Q: What surface of the target does this nanobody cover?

A: The target is a nucleotidyltransferase domain-containing protein from Eubacteriales. The modelled site takes in strands, including one at the C-terminus, along with neighbouring helices and the N-terminal tail.

Q: The target sequence is: MHSNKLVGDGKLDPLLEELKNELQKVYGSHLRSIILFGSYARGDYDPESDIDIMVLVDLDDAGQRQFSNALVEKVADIFIKYGVLISVIDSNYKDFNSRASYVPFYKNVIREGVVVYAV

The starting nanobody is: QVQLQESGGGLVQAGGSLRLSCTASGRTFGVNLYGWFRQAPGKEREFVATVNLLLETTDYADSVKGRFTISRDNAKNTVYLQMNSLKPEDTAVYYCAASRRMLTPSDGEYDYWGQGTQVTVSS

A model of the two together, with the target as the first chain:
Amino acid sequence: MHSNKLVGDGKLDPLLEELKNELQKVYGSHLRSIILFGSYARGDYDPESDIDIMVLVDLDDAGQRQFSNALVEKVADIFIKYGVLISVIDSNYKDFNSRASYVPFYKNVIREGVVVYAV
Amino acid sequence: QVQLQESGGGLVQAGGSLRLSCTASGRTFGVNLYGWFRQAPGKEREFVATVNLLLETTDYADSVKGRFTISRDNAKNTVYLQMNSLKPEDTAVYYCAASRRMLTPSDGEYDYWGQGTQVTVSS
Repeated sequence: MHSNKLVGDGKLDPLLEELKNELQKVYGSHLRSIILFGSYARGDYDPESDIDIMVLVDLDDAGQRQFSNALVEKVADIFIKYGVLISVIDSNYKDFNSRASYVPFYKNVIREGVVVYAV
Repeated sequence: QVQLQESGGGLVQAGGSLRLSCTASGRTFGVNLYGWFRQAPGKEREFVATVNLLLETTDYADSVKGRFTISRDNAKNTVYLQMNSLKPEDTAVYYCAASRRMLTPSDGEYDYWGQGTQVTVSS
């Protein structure tokens, strides 16, 4: 396992790198992190599994809503190109970090997650 | 594919200091954990220090707490291990390791490893 990452041995890298680039276009300097979690991060996905992505941003709820349409468009573009659905959740990075030790969902993301991008 | 290169090892007298550097190259976006490990002759590799960039935390082996400090220079993709008050028992090959995981692996298995740098502390 140590020679293969949870992301695979490079199979998802093109998709994840493109996702990183497109999310940088959407959020600019607000983008703090992109985290893969769920079955792809654990390695127990099947062909019908969504790729689960958490995007951490330095935006409050109102700011996040401002970028929602652009986010959805980029995710759809990647789905059309690669044929895999991406389930994306955006969240404030300070909220995530402050709640990581006690919110069950965040604890799961932290336990299994693989960092795709961080600043 | 991430390559790690250590530098800064050498010979130092007990009580002295050294700073090790680990520079990451390749596909470094998303690398989150950096760690230092060491292996003395005839011994198993042991954990020394780690930094988690996303969570902004550090951790140290009890044997080095207060003497060693791990730090990072984001602009250079470089992690440092400042080693002060060195003792002969700190003599080992020191390895840099890196991972994309969010938490330090419980089994100590990091994704990427350097080739190591020798630190020798004479009495």

How are its mutants judged?

A: Each is compared with the template, meaning the best design so far. Every structure and outcome is computed by prediction, and none is measured in an experiment. Numbering runs sequentially along each chain, not by an antibody scheme.

Q: Is the binder improved by Gly30Ala, in CDR1?

A: The starting design has no reliable pose, so Gly30's contacts are unknown. It appears not; predicted binding is unchanged. Ala30 rests against target Val116, but the added methyl seems to contribute little.

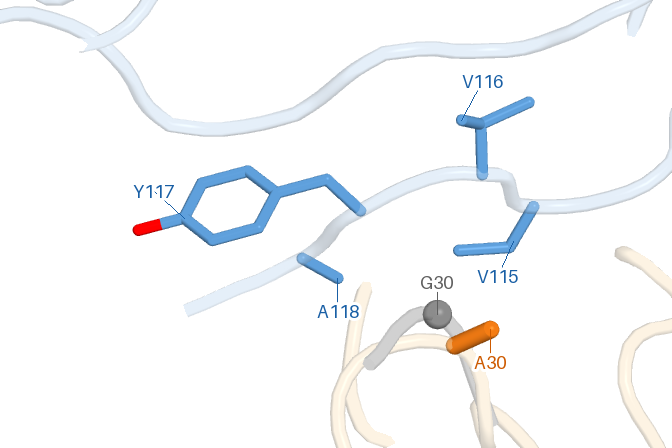
Gly30Ala, with the old residue gray, the new one orange, and target Val115, Val116, Tyr117 and Ala118 blue. Each close-up shows one of several predicted models, with close polar atoms joined by dashes; only those that persist from model to model count as bonds in the text.

Q: Does Arg100Lys, in CDR3, weaken the interaction?

A: Arg100's partners are uncertain, and the predicted interaction is essentially unaffected. Lys100 forms a backbone-to-backbone hydrogen bond with target Val115, which needs no particular side chain, and the charge stays positive.

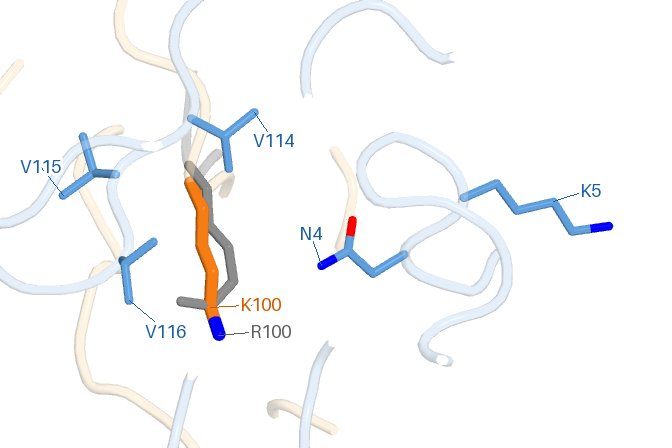
Arg100Lys, with target Asn4, Lys5, Val114, Val115 and Val116.

Q: Glu109 in CDR3 has no known partner either. Does Glu109Gln make the binder less effective?

A: No; it is predicted to be equally effective. Removing the negative charge leaves the pose unsettled.

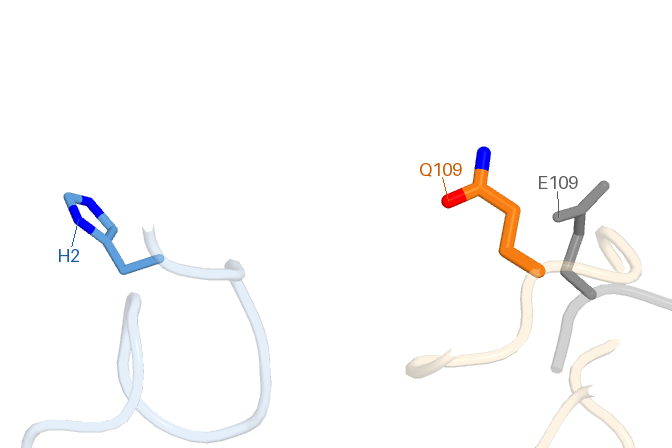
Glu109Gln, with target His2.

Q: How does Glu109Ser, at that same unplaced residue, compare with the template in affinity?

A: It matches the template closely in the prediction. A smaller polar side chain does not settle the pose either.

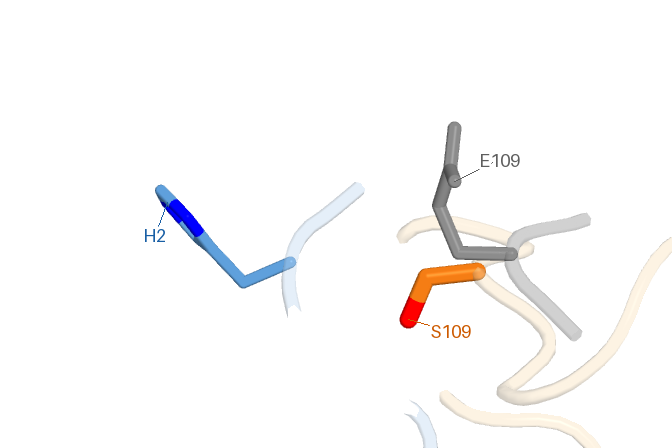
Glu109Ser, with target His2.

Q: Arg27Pro replaces a CDR1 arginine whose contacts are unresolved. What is the predicted effect on binding?

A: None. Pro27 makes no lasting contact with the target, and any stiffening of the loop brings no evident benefit.

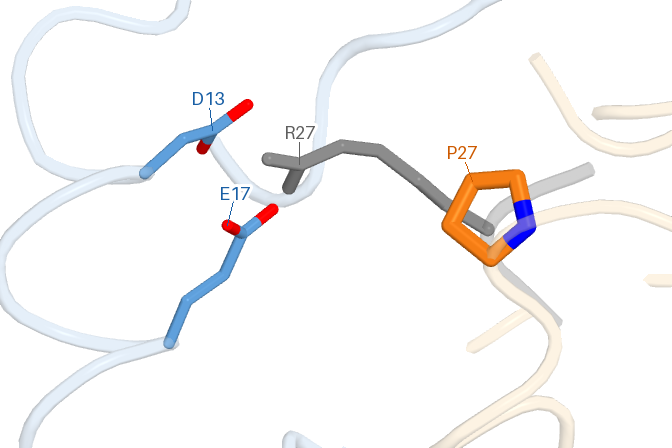
Arg27Pro, with target Asp13 and Glu17.

Q: Asp111 in CDR3 cannot be placed against the target. Is the binder improved by Asp111Gln?

A: It appears not; computed binding stays level. The pose remains uncertain with a neutral amide replacing the acid.

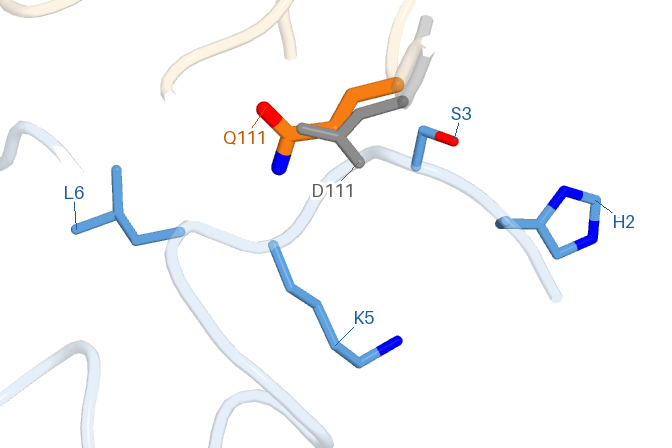
Asp111Gln, with target His2, Ser3, Lys5 and Leu6.

Q: Does Glu109Arg, reversing the charge of the binder's unplaced glutamate, weaken the interaction?

A: No, the modelled interaction is essentially unaffected, and the pose is still unclear. Negative, neutral and positive residues fare alike, suggesting that charge here matters little in this template.

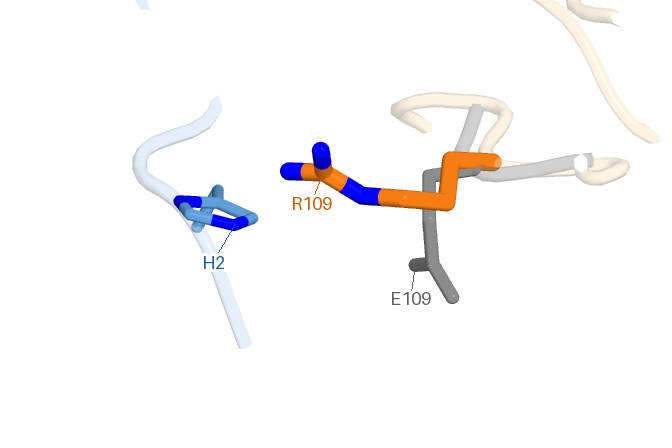
Glu109Arg, with target His2.

Q: Met102Phe changes a CDR3 residue with undetermined contacts. Does it make the binder less effective?

A: Yes, it is predicted to bind less effectively. No dependable pose shows why, though a rigid ring may fit less readily than flexible methionine.

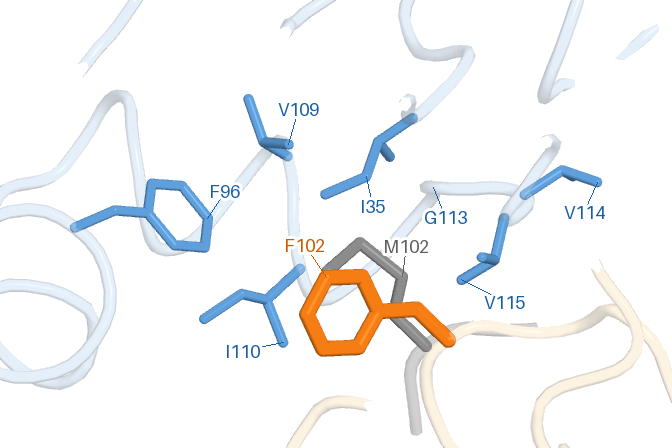
Met102Phe, with target Ile35, Phe96, Val109, Ile110, Gly113, Val114 and Val115.

Q: How does Met102Trp, at the same unresolved methionine, compare with the template?

A: Its predicted affinity falls short, again without a clear pose. Both aromatics lose, which suggests limited room at this position.

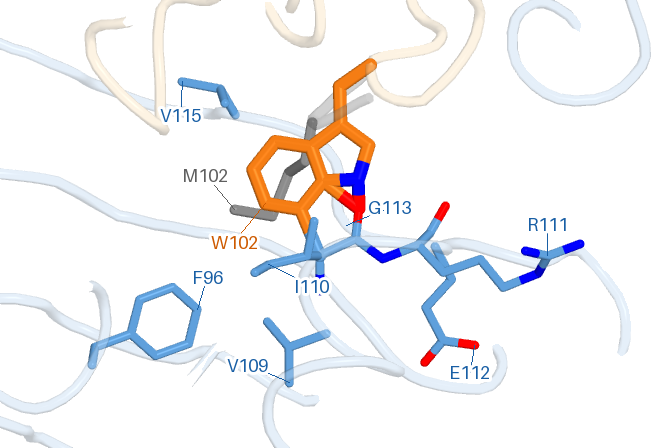
Met102Trp, with target Phe96, Val109, Ile110, Arg111, Glu112, Gly113 and Val115.

Q: Leu103Tyr alters the next CDR3 residue, whose partners are also unknown. What is the predicted consequence?

A: Decline. Tyrosine may be too bulky or polar, but there is no trustworthy pose to confirm that.

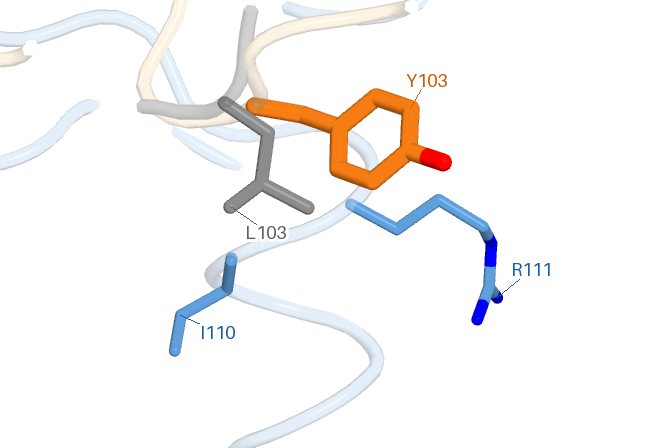
Leu103Tyr, with target Ile110 and Arg111.

Q: Tyr112 ends CDR3 and has no established contacts. Is the binder improved by Tyr112Asn?

A: It appears not; expected binding does not change. Asn112 has no consistent target contact, and the ring seems dispensable in this template.

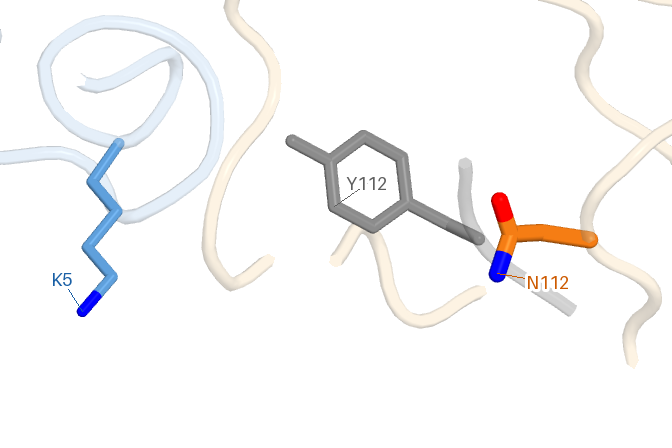
Tyr112Asn, with target Lys5.

Q: Does Leu54Arg, in CDR2, weaken the interaction?

A: What Leu54 touches in the template is unclear, but yes, the edit is predicted to weaken it. The mutant's pose is uncertain too. Possibly a charge lands where a hydrophobic side chain is preferred.

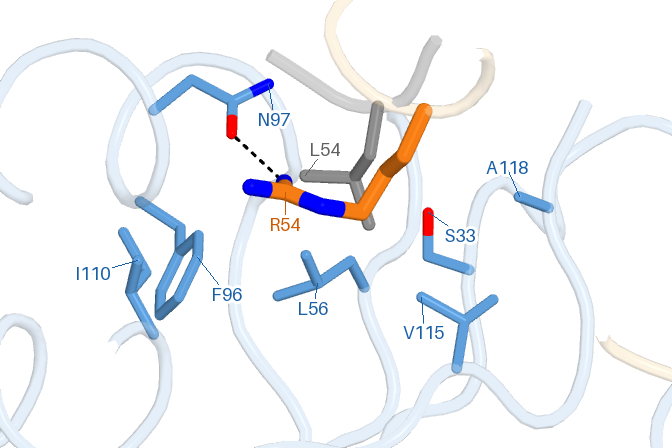
Leu54Arg, with target Ser33, Leu56, Phe96, Asn97, Ile110, Val115 and Ala118.

Q: Arg101 in CDR3 has no assignable partner. Does Arg101Thr make the binder less effective?

A: No; it is modelled as equally effective. Thr101 does not steadily engage the target, and the arginine probably contributes little.

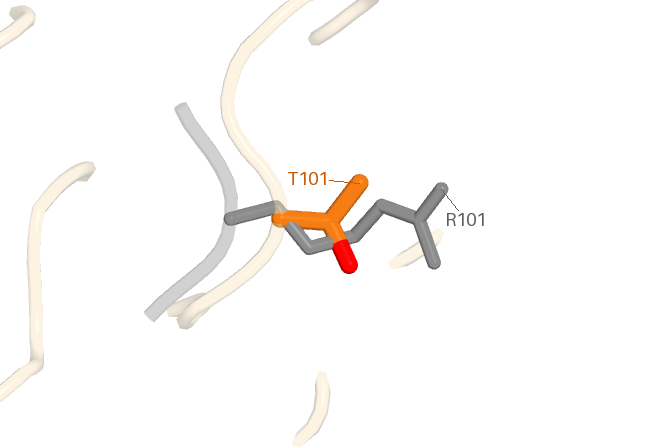
Arg101Thr, with the old binder laid onto the new pose and no target residue close enough to draw.

Q: Phe29Glu swaps a CDR1 ring of unknown contacts for an acid. How does its affinity compare?

A: It is predicted to outperform the template, and becomes the new one. Glu29 forms a salt bridge with Lys20 on a target helix and lies against target Tyr117. That charge pair, which phenylalanine cannot make, plausibly helps anchor the loop.

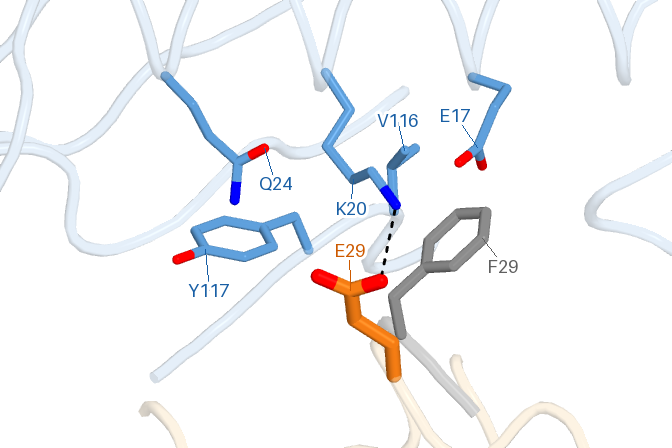
Phe29Glu, with target Glu17, Lys20, Gln24, Val116 and Tyr117.

Q: In this template, CDR3's Arg100 touches target Leu6 and shares a backbone hydrogen bond with target Val115. What is predicted for Arg100Glu?

A: Improvement. The edit is carried forward, and Glu100 keeps both contacts. Elsewhere, binder Leu54 meets target Phe96, and binder Glu29 gains a backbone-to-backbone hydrogen bond with target Ala118, though it also sits near the like charge of target Glu17.

Position 100's own contacts do not explain the gain. Since lysine makes no difference in the earlier template, moving away from positive charge may help the binder settle.

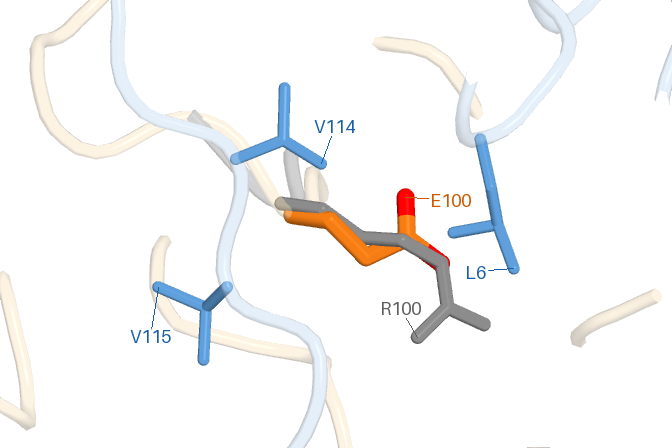
Arg100Glu, with target Leu6, Val114 and Val115.

Q: Asn32 in CDR1 lies against target Val115. Is the binder improved by Asn32Val?

A: It appears so, by a large predicted margin, and this mutant becomes the template. Val32 touches the same target valine, and a nonpolar side chain probably suits that partner better than an amide that is costly to bury.

The interface also shifts. Binder Leu54 gains contact with target Val115, and binder Glu56 hydrogen-bonds to target Tyr93. Binder Glu29 loses contact with target Tyr117, while binder Met102 loses its packing against target Phe96 and its backbone hydrogen bond with target Gly113.

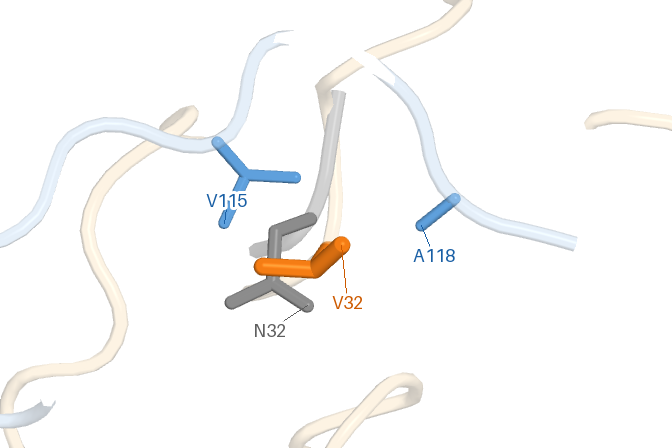
Asn32Val, with target Val115 and Ala118.

Q: Ser99 in CDR3 makes no persistent target contact. Does Ser99Thr weaken the interaction?

A: No, the predicted interaction is essentially unaffected, so the template stays. Thr99 finds no regular partner either, and its extra methyl presumably has nothing on the target to grip.

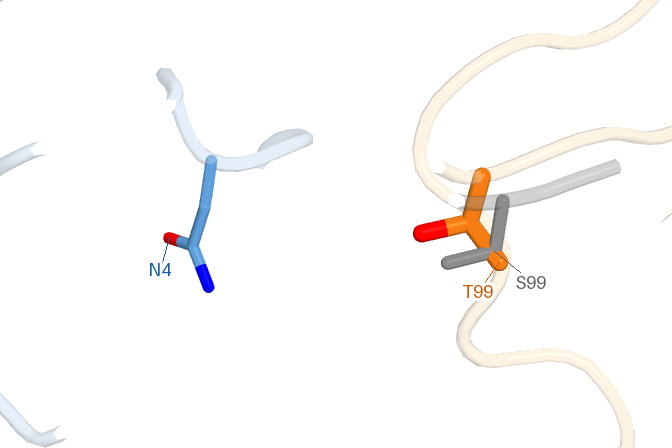
Ser99Thr, with target Asn4.

Q: CDR3's Asp111 also lacks a stable contact in this template. Does Asp111Ser make the binder less effective?

A: No; it is computed to be equally effective, and is not kept. Ser111 is similarly unengaged. Together with the glutamine mutant, this suggests a tolerant position.

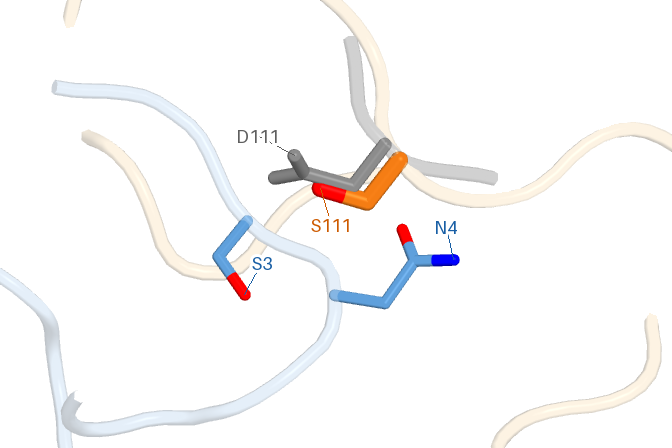
Asp111Ser, with target Ser3 and Asn4.

Q: Which design ranks best overall?

A: The one carrying Phe29Glu, Arg100Glu and Asn32Val. It is predicted to bind far better than the start, with a confidently modelled interface. Its sequence is: QVQLQESGGGLVQAGGSLRLSCTASGRTEGVVLYGWFRQAPGKEREFVATVNLLLETTDYADSVKGRFTISRDNAKNTVYLQMNSLKPEDTAVYYCAASERMLTPSDGEYDYWGQGTQVTVSS

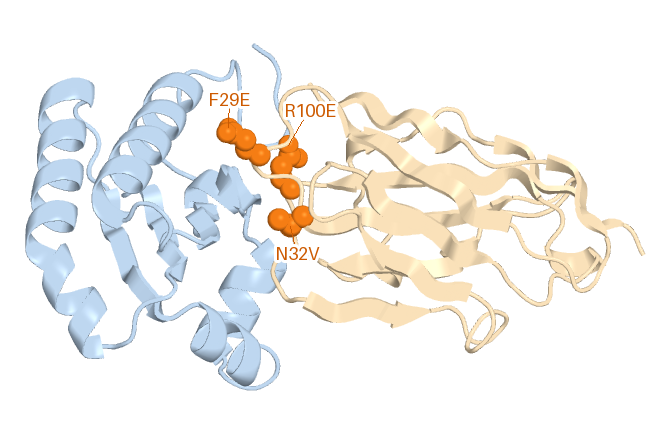
The whole final complex, with the target pale blue, the binder pale orange and the side chains that differ from the start as orange spheres.

Q: What does this target want from a binder?

A: The predictions favor aliphatic side chains gathered around target Val115, which binder Val32, Leu54 and Met102 all touch. Leu54 also meets target Ser33, Ile35 and Tyr93, with hydrogen bonds involving backbone to Tyr93 and Asn97. Met102 reaches target Ile35, Val109, Ile110 and Gly113. Beside them, binder Leu55 covers target Phe96 and Ile110, and binder Leu103 leans on target Arg111. Binder Arg27 touches target Met1, although proline is tolerated there in the starting design.

Around that core, the favored design carries acids. Binder Glu29 pairs with target Lys20, and binder Glu56 pairs with target Arg32 and hydrogen-bonds to Tyr93, though no mutant tests binder positions 55 or 56. Glutamate is preferred to arginine at binder position 100. Backbone hydrogen bonds from Glu100 and Glu29 hold the target's C-terminal strand at Val115 and Ala118, respectively.

On the binder, the predictions argue against large aromatics at 102, tyrosine at 103 and arginine at 54, all judged in the starting design. Edits at 99, 101, 109, 111 and 112 offer little. What they favor is a small hydrophobic residue at 32, leucines at 54 and 103, a flexible methionine at 102, and glutamates at 29 and 100.